What a helical minibinder needs to grip a bacterial heme oxygenase

The target is a heme oxygenase from Methylococcales, a member of the enzyme family that breaks down heme; the sequence shown may be one domain of it. The binder is a 65-residue minibinder.

Target sequence: MTSLLIALKQTTRPYHESLEQTLDFLSPNLSHTDYLRLIKTFWGYYCPLEARLASVPALRTWMPDLNQRIKLSLLEKDLVALGVEVETIAQLPQCNELPACADVDQALGCLYVMEGATLGGQVISRHIKQLLDLDARNGTAFFSGYGDATGLMWQSFREQLTTFKADEECVIESACMTFLTLEKWFTRS
Starting binder: MDIIKPMEDYIDNNEDRYVSEFDFVDEFFSAAAEDGYDFGDDDFEDSLDEAIDLIRERRRKLENQ

In silico complex, binder last:
Amino acid sequence: MTSLLIALKQTTRPYHESLEQTLDFLSPNLSHTDYLRLIKTFWGYYCPLEARLASVPALRTWMPDLNQRIKLSLLEKDLVALGVEVETIAQLPQCNELPACADVDQALGCLYVMEGATLGGQVISRHIKQLLDLDARNGTAFFSGYGDATGLMWQSFREQLTTFKADEECVIESACMTFLTLEKWFTRS
Amino acid sequence: MDIIKPMEDYIDNNEDRYVSEFDFVDEFFSAAAEDGYDFGDDDFEDSLDEAIDLIRERRRKLENQ
Repeated sequence: MTSLLIALKQTTRPYHESLEQTLDFLSPNLSHTDYLRLIKTFWGYYCPLEARLASVPALRTWMPDLNQRIKLSLLEKDLVALGVEVETIAQLPQCNELPACADVDQALGCLYVMEGATLGGQVISRHIKQLLDLDARNGTAFFSGYGDATGLMWQSFREQLTTFKADEECVIESACMTFLTLEKWFTRS
Repeated sequence: MDIIKPMEDYIDNNEDRYVSEFDFVDEFFSAAAEDGYDFGDDDFEDSLDEAIDLIRERRRKLENQ
């Protein structure tokens, strides 16, 4: 219960709500084709963003479990399960309008959005299972995320944020820009 | 520890506005973390499923009014 966590939650809420309304992840009419497009679009955003995160100096010092938080392989597993040929994945469109992610403060803002998305993934994966009969083995690895470990990973991330003496304004701005650029990417795709 | 009661309170305290399933689940995980809930508990997934059912029931009631 730090001031940063409270400010992040309060400040990002309208951005999160805008993304939810724009993408309508829980549509009862979402088709298999719609779902595949959603996974391709997430891949196009996560691929370049996670590459930037991997290159941030000192990030692994503050977040030693960063490699366990990388989700690109889950998206690629889902793409293959949904029928995309492995050779063609790297040719999918990639987002070129990403949030700034050059230092630990900016990276933590990006990660706040990406780690928070694992919470929403619990709702989405359950919806997709009911709607399309997919699970983590054959289409929802990304949204299932950490599965049973989701709460532990979220709690651990919150503790990492409270331990790092962040530039709070920078973290919050980066989180907001991550939501905005993600929504913009989805609307252009 | 009973995470469901705080989630029922959240619904009651927000009866005047639309509460999305995403907002509600964010509150579920945040409240559990604040209260020291054991996320390794075998009953955690059942509690999450019950919480999701609570907000879906609320939404169904609002849509049918």

The site is mostly helical, with a few loop residues at its edges. Its middle is largely apolar, with target Leu119, Val123 and Ile124 on one helix and Leu26 on a nearby loop. Charge surrounds this: Lys9, Arg13, Arg126 and Arg158 are basic, while Glu17, Glu20 and Asp24 are acidic. The starting binder meets it with two helices and the loops beside them. Binder Phe22 and Phe29 supply aromatic contacts, Asp23 pairs with target Arg13, and Asp49 pairs with target Arg126.

Each mutant below is compared with the baseline, the best design so far. The structures and the outcomes are all computed, and no experiment has yet checked any of them.

Does predicted binding rise after R56L? Arg56 sits on the binder's third helix, where it makes only slight contact with target Gln130.

Prediction: Yes, it rises, and Leu56 joins the baseline. The new side chain rests against target Leu26, Val123 and His127. The binder also shifts on the surface: Tyr18 gains contacts with target Glu17, Glu20 and Gln21, while Ser20 loses a hydrogen bond to Glu20. A likely reason is that an apolar side chain suits Leu26 and Val123 better than a charged one.

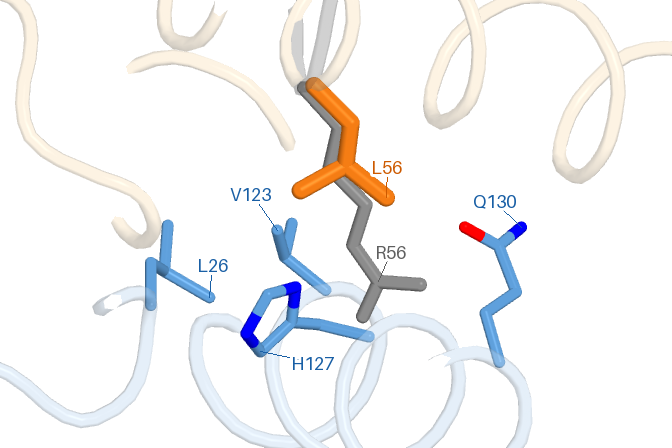
R56L, with the old side chain in gray, the new one in orange and target residues Leu26, Val123, His127 and Gln130 in blue; the old binder is laid onto the new pose. In every panel, a dashed line is a polar contact in that particular model; the text goes by what most predictions agree on, which may be fewer bonds.

Is D26P/F39L/E63D expected to increase the affinity of the binder for the target? Asp26, on the second helix, forms salt bridges with target Lys9 and Arg158, hydrogen-bonds to Trp154 and touches Leu119. Phe39, in a loop, lies against target Leu152. Glu63, on the third helix, rests on target Pro28.

Prediction: No; a large decrease is expected, and the baseline stays as it was. The model finds no dependable placement for this mutant, so there are no new contacts to read. Proline is a poor fit inside a helix and carries no charge to replace that of Asp26, which may be part of the problem. The three substitutions came together, so the blame can't be divided.

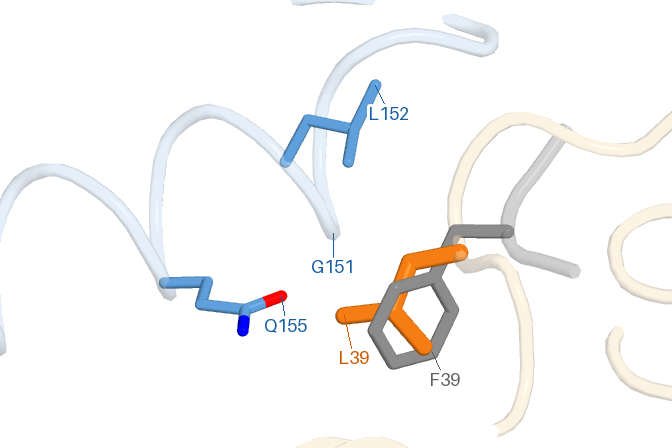
F39L, with target residues Gly151, Leu152 and Gln155.

What would you expect if E21Y/V25Y/F29V were applied to the binder and then tested against the target? All three positions are on the second helix. Glu21 lies against target Glu20, Leu26 and Val123, with its charge close to that of Glu20, and its backbone hydrogen-bonds to Glu20. Val25 touches target Leu119, and Phe29 covers Leu119, Thr150 and Gly151.

Prediction: Expect much weaker binding, and no change to the baseline. Tyr21 keeps its predecessor's neighbors, and Tyr25 reaches Leu119, Gln122 and Thr150. Val29, however, only grazes target Gln155. Losing the broad Phe29 surface may contribute, but the mutant doesn't separate the three effects.

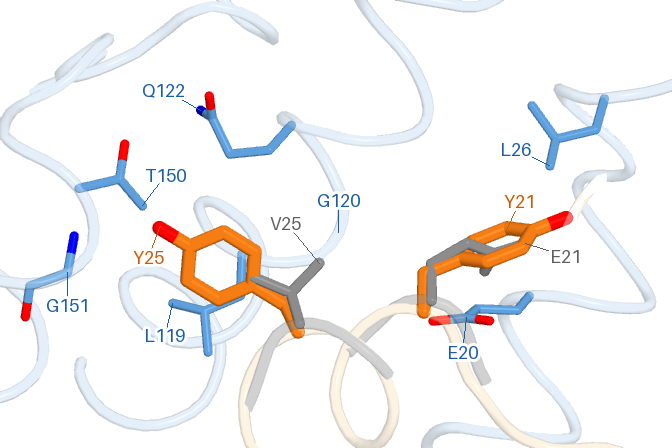
E21Y and V25Y, with target residues Glu20, Leu26, Leu119, Gly120, Gln122, Thr150 and Gly151.

Does predicted binding rise after F22Y? Phe22, on the second helix, sits among target His16, Gly116, Leu119 and Trp154, and its backbone hydrogen-bonds to Glu20.

Prediction: No, it stays about flat, so Phe22 remains in the baseline. Tyr22 keeps all of those contacts and adds a hydrogen bond to target Tyr112. The ring is preserved, which probably explains why so little changes; the extra hydrogen bond brings no visible gain.

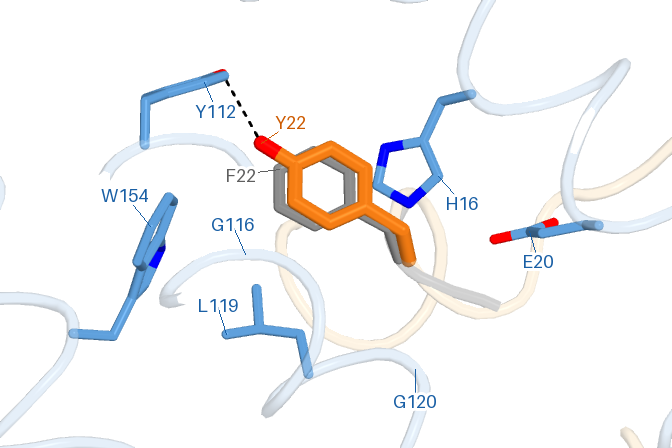
F22Y, with target residues His16, Glu20, Tyr112, Gly116, Leu119, Gly120 and Trp154.

Is F22R expected to increase the affinity of the binder for the target? The baseline still has Phe22 against target His16, Gly116, Leu119 and Trp154.

Prediction: No; a large decrease is expected, and the substitution is dropped. The model no longer places the binder reliably. Arginine puts a positive charge where an aromatic ring had lain against Leu119 and Trp154, and that loss of apolar character is the likely cause.

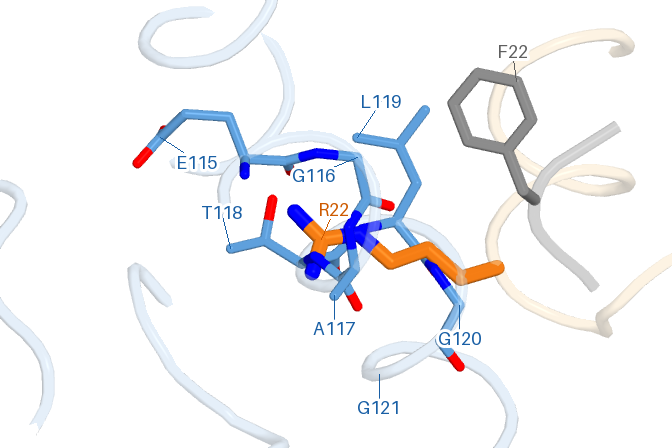
F22R, with the mutant laid onto the earlier design's pose and target residues Glu115 to Gly121 shown.

What would you expect if I52M were applied to the binder and then tested against the target? Ile52, on the third helix, lies against target Gln122, Val123 and the side chain of Arg126.

Prediction: Expect much weaker binding; Ile52 stays in the baseline. Met52 touches only Val123, and the binder shifts, costing Tyr18 its contacts with target Glu17, Glu20 and Gln21. Methionine is also apolar, so polarity is not the explanation. Its longer, more flexible chain may fill this spot less well, though the contacts don't show why the whole binder moves.

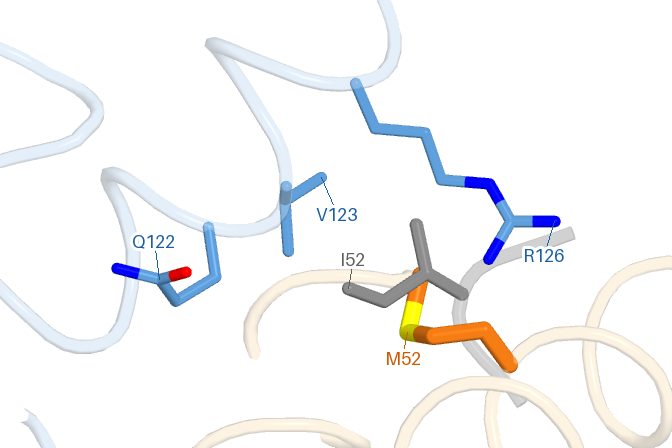
I52M, with target residues Gln122, Val123 and Arg126.

Does predicted binding rise after V25M? Val25 touches target Leu119 from the second helix.

Prediction: Yes, it rises, and Met25 enters the baseline. It keeps Leu119 and adds Val123, a reach that fits its longer apolar side chain. Elsewhere, binder Asp53 gains a salt bridge with target Arg126, while Glu45 loses a contact with Asp148.

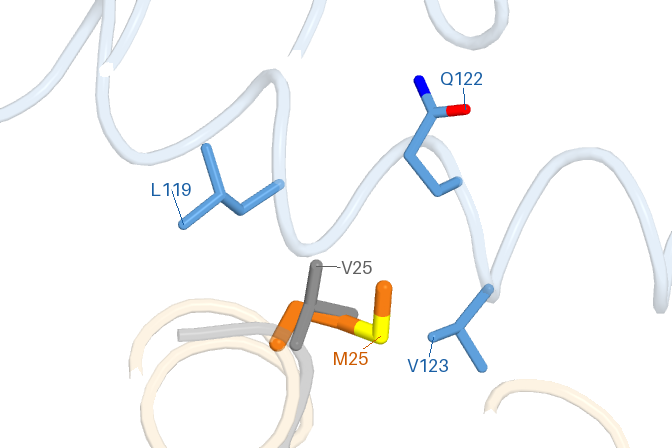
V25M, with target residues Leu119, Gln122 and Val123.

Is S30D expected to increase the affinity of the binder for the target? Ser30, on the second helix, hydrogen-bonds to target Arg158.

Prediction: No; almost no change is expected, and the baseline keeps Ser30. Asp30 forms a salt bridge with Arg158 instead, and binder Asp26 gains one with the same arginine. The opposite charges match, but Arg158 already had a polar partner, which may be why the swap adds little.

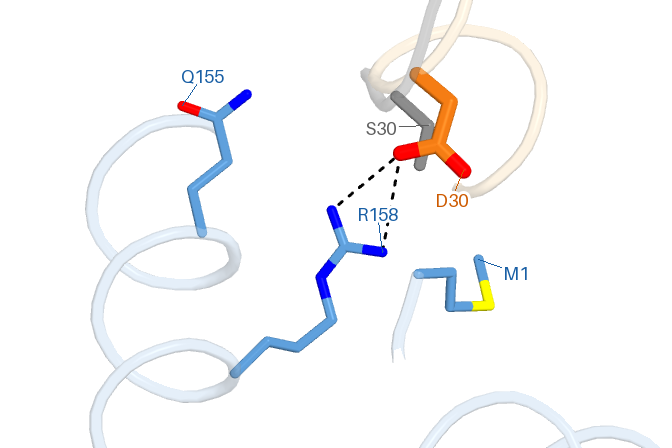
S30D, with target residues Met1, Gln155 and Arg158.

What would you expect if I52L were applied to the binder and then tested against the target? Ile52 is still lying against target Gln122, Val123 and Arg126.

Prediction: Expect roughly unchanged binding, with Ile52 kept. Leu52 touches the same three residues. Leucine is apolar and close to isoleucine in size, so it probably fills the same space.

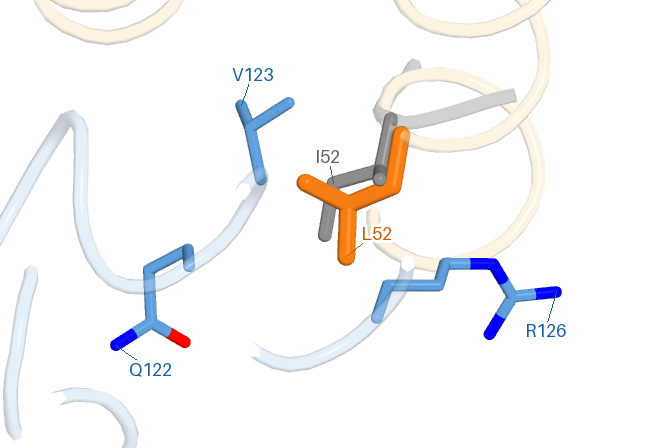
I52L, with target residues Gln122, Val123 and Arg126.

Does predicted binding rise after E21L/S30D/E63R? Glu21 lies against target Glu20, Leu26 and Val123, with its charge near that of Glu20. Ser30 hydrogen-bonds to Arg158. Glu63, near the end of the third helix, has its charge close to that of target Asp24.

Prediction: Yes, it rises, and all three substitutions join the baseline. Leu21 keeps its predecessor's contacts and adds Ile124. Asp30 pairs with Arg158, and Arg63 forms a salt bridge with Asp24 while resting on Pro28. S30D alone made almost no difference, so the gain more likely involves E21L, E63R or the combination. Both of those remove a negative charge from beside an acidic target residue.

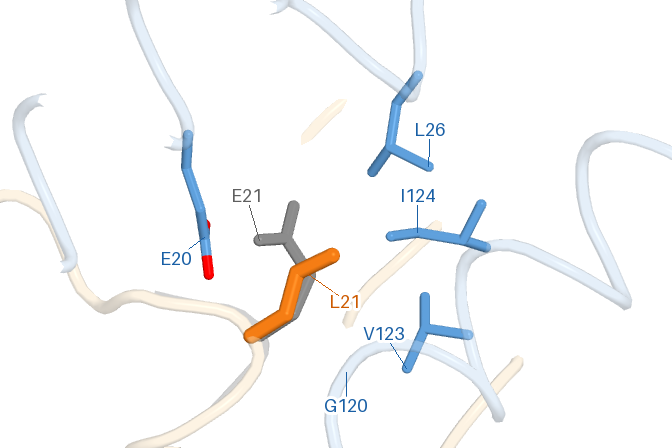
E21L, with target residues Glu20, Leu26, Gly120, Val123 and Ile124.

Is F22L expected to increase the affinity of the binder for the target? In the new baseline, Phe22 lies against target Lys9, His16, Gly116, Leu119 and Trp154.

Prediction: No; little or no change is expected, and Phe22 stays. Leu22 keeps His16, Gly116 and Leu119 but gives up Lys9 and Trp154. Binder Asp26 now touches Trp154. Leucine is smaller but still apolar, which seems to be enough here.

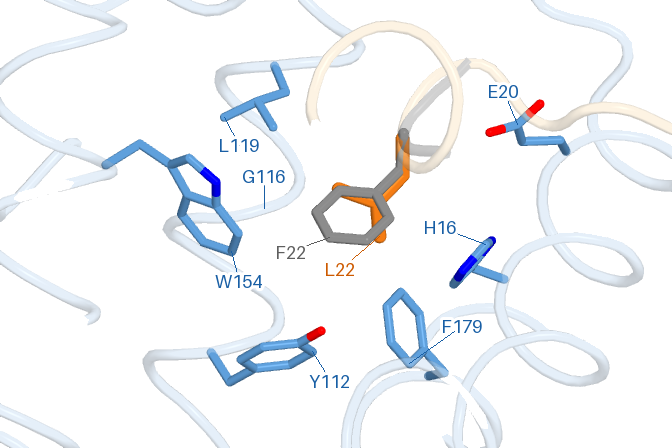
F22L, with target residues His16, Glu20, Tyr112, Gly116, Leu119, Trp154 and Phe179.

What would you expect if D26E/F29Y/A33K were applied to the binder and then tested against the target? Asp26 forms salt bridges with target Lys9 and Arg158 and hydrogen-bonds to Trp154. Phe29 covers Leu119, Thr150 and Gly151. Ala33, farther along the same helix, has only a faint contact with Gln155.

Prediction: Expect roughly unchanged binding; none of the three is adopted. Glu26 keeps the polar contacts and also touches Leu119 and Trp154. Tyr29 covers the same residues as before, and Lys33 lies against Gln155. Charge is kept at 26 and the aromatic ring at 29, consistent with a level result.

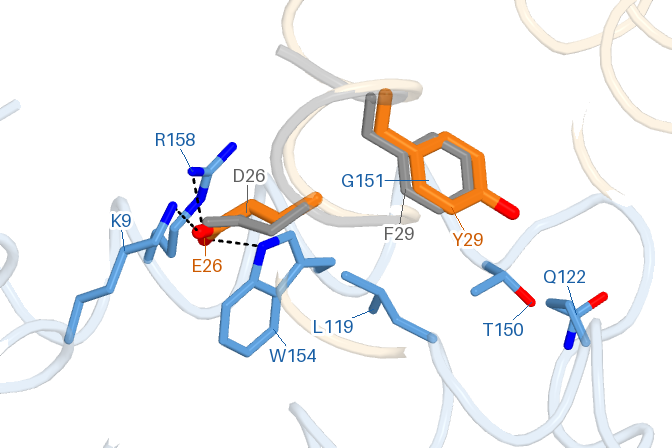
D26E and F29Y, with target residues Lys9, Leu119, Gln122, Thr150, Gly151, Trp154 and Arg158.

Does predicted binding rise after E27F/D38N/R58Y? Glu27 is on the second helix, Asp38 in a loop and Arg58 on the third helix. None has a lasting contact with the target in the baseline.

Prediction: No, it stays about flat, and the baseline is unchanged. The replacements make no lasting contact either, which fits the result. Small changes appear elsewhere, including the loss of a salt bridge between binder Arg17 and target Glu17.

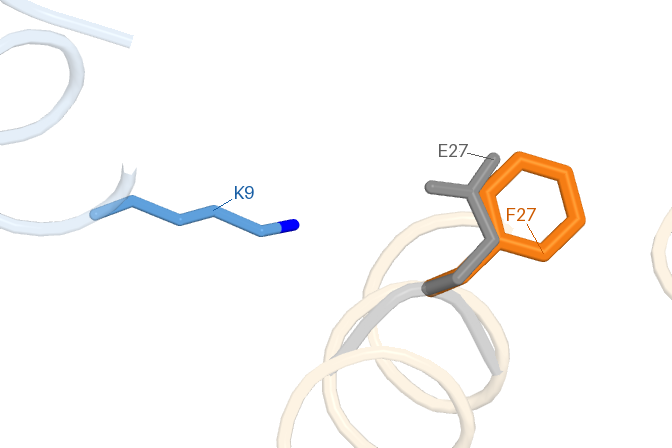
E27F, with target residue Lys9.

Is F29Y, on its own, expected to increase the affinity of the binder for the target? Phe29 lies against target Leu119, Thr150 and Gly151.

Prediction: No; no real change is expected, and Phe29 stays. Tyr29 touches the same three residues. The aromatic ring is kept, and the added hydroxyl finds no new partner.

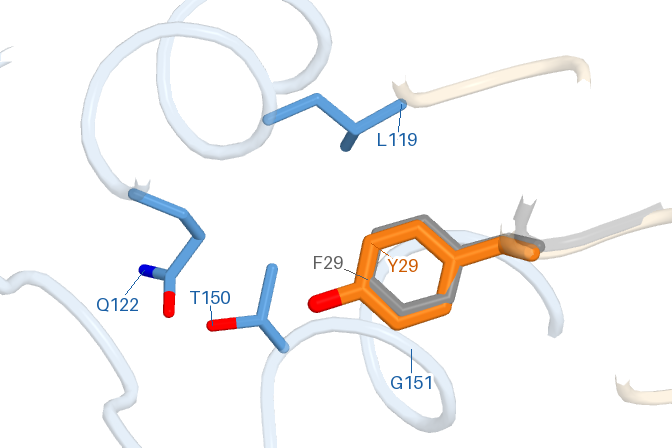
F29Y, with target residues Leu119, Gln122, Thr150 and Gly151.

What would you expect if D26Q/L56M/R63A were applied to the binder and then tested against the target? Asp26 has its salt bridges with target Lys9 and Arg158 and its hydrogen bond to Trp154. Leu56 lies against Leu26, Val123 and Arg126. Arg63 pairs with Asp24 and rests on Pro28.

Prediction: Expect roughly unchanged binding, so the baseline stands. Gln26 gives up both salt bridges but touches Lys9, Leu119 and Trp154 and hydrogen-bonds to Tyr112. Met56 meets Val123 and His127, while Ala63 has no lasting contact. The contacts don't explain how the lost charge pairs are offset, and effects of opposite sign could be hidden in the total.

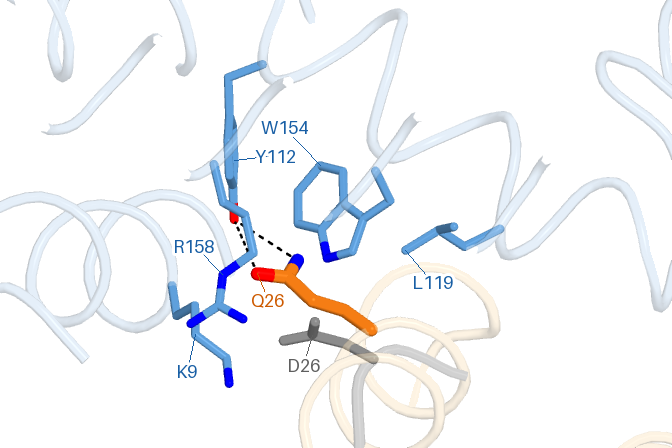
D26Q, with target residues Lys9, Tyr112, Leu119, Trp154 and Arg158.

The best design overall is therefore the baseline carrying R56L, V25M, E21L, S30D and E63R, and it is predicted to bind far better than the starting binder.

Best design: MDIIKPMEDYIDNNEDRYVSLFDFMDEFFDAAAEDGYDFGDDDFEDSLDEAIDLILERRRKLRNQ

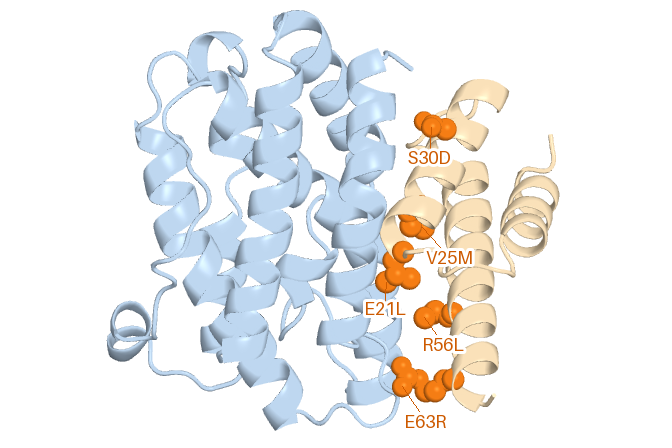
The whole complex, with the target in pale blue, the binder in pale orange and the side chains that differ from the start as orange spheres.

What does this target want from a binder? The predictions favor an apolar center ringed by matched charges. At position 22, Phe, Tyr and Leu come out level, while Arg is far worse, so the spot seems to need an apolar or aromatic side chain. Position 25 favors Met over Val, and 56 favors Leu over Arg. Position 52 accepts Ile or Leu but not Met, so being apolar is not enough there. Position 29 takes Phe or Tyr equally; Val appeared only in a failed triple mutant. Leu21 looks promising beside Leu26, Val123 and Ile124, but it was never tested alone.

At the rim, acidic residues suit the target's basic ones: Asp23 faces Arg13, Asp26 faces Lys9 and Arg158, and Asp49 and Asp53 face Arg126. Arg59 and Arg63 answer Glu20 and Asp24. Not every pair appears essential, since Ser30 and Asp30 come out level, and a mutant lacking the charges at 26 and 63 holds steady. The predictions advise against placing a positive charge at 22, and they give reason for caution about proline within the second helix and about acidic side chains beside Glu20 or Asp24.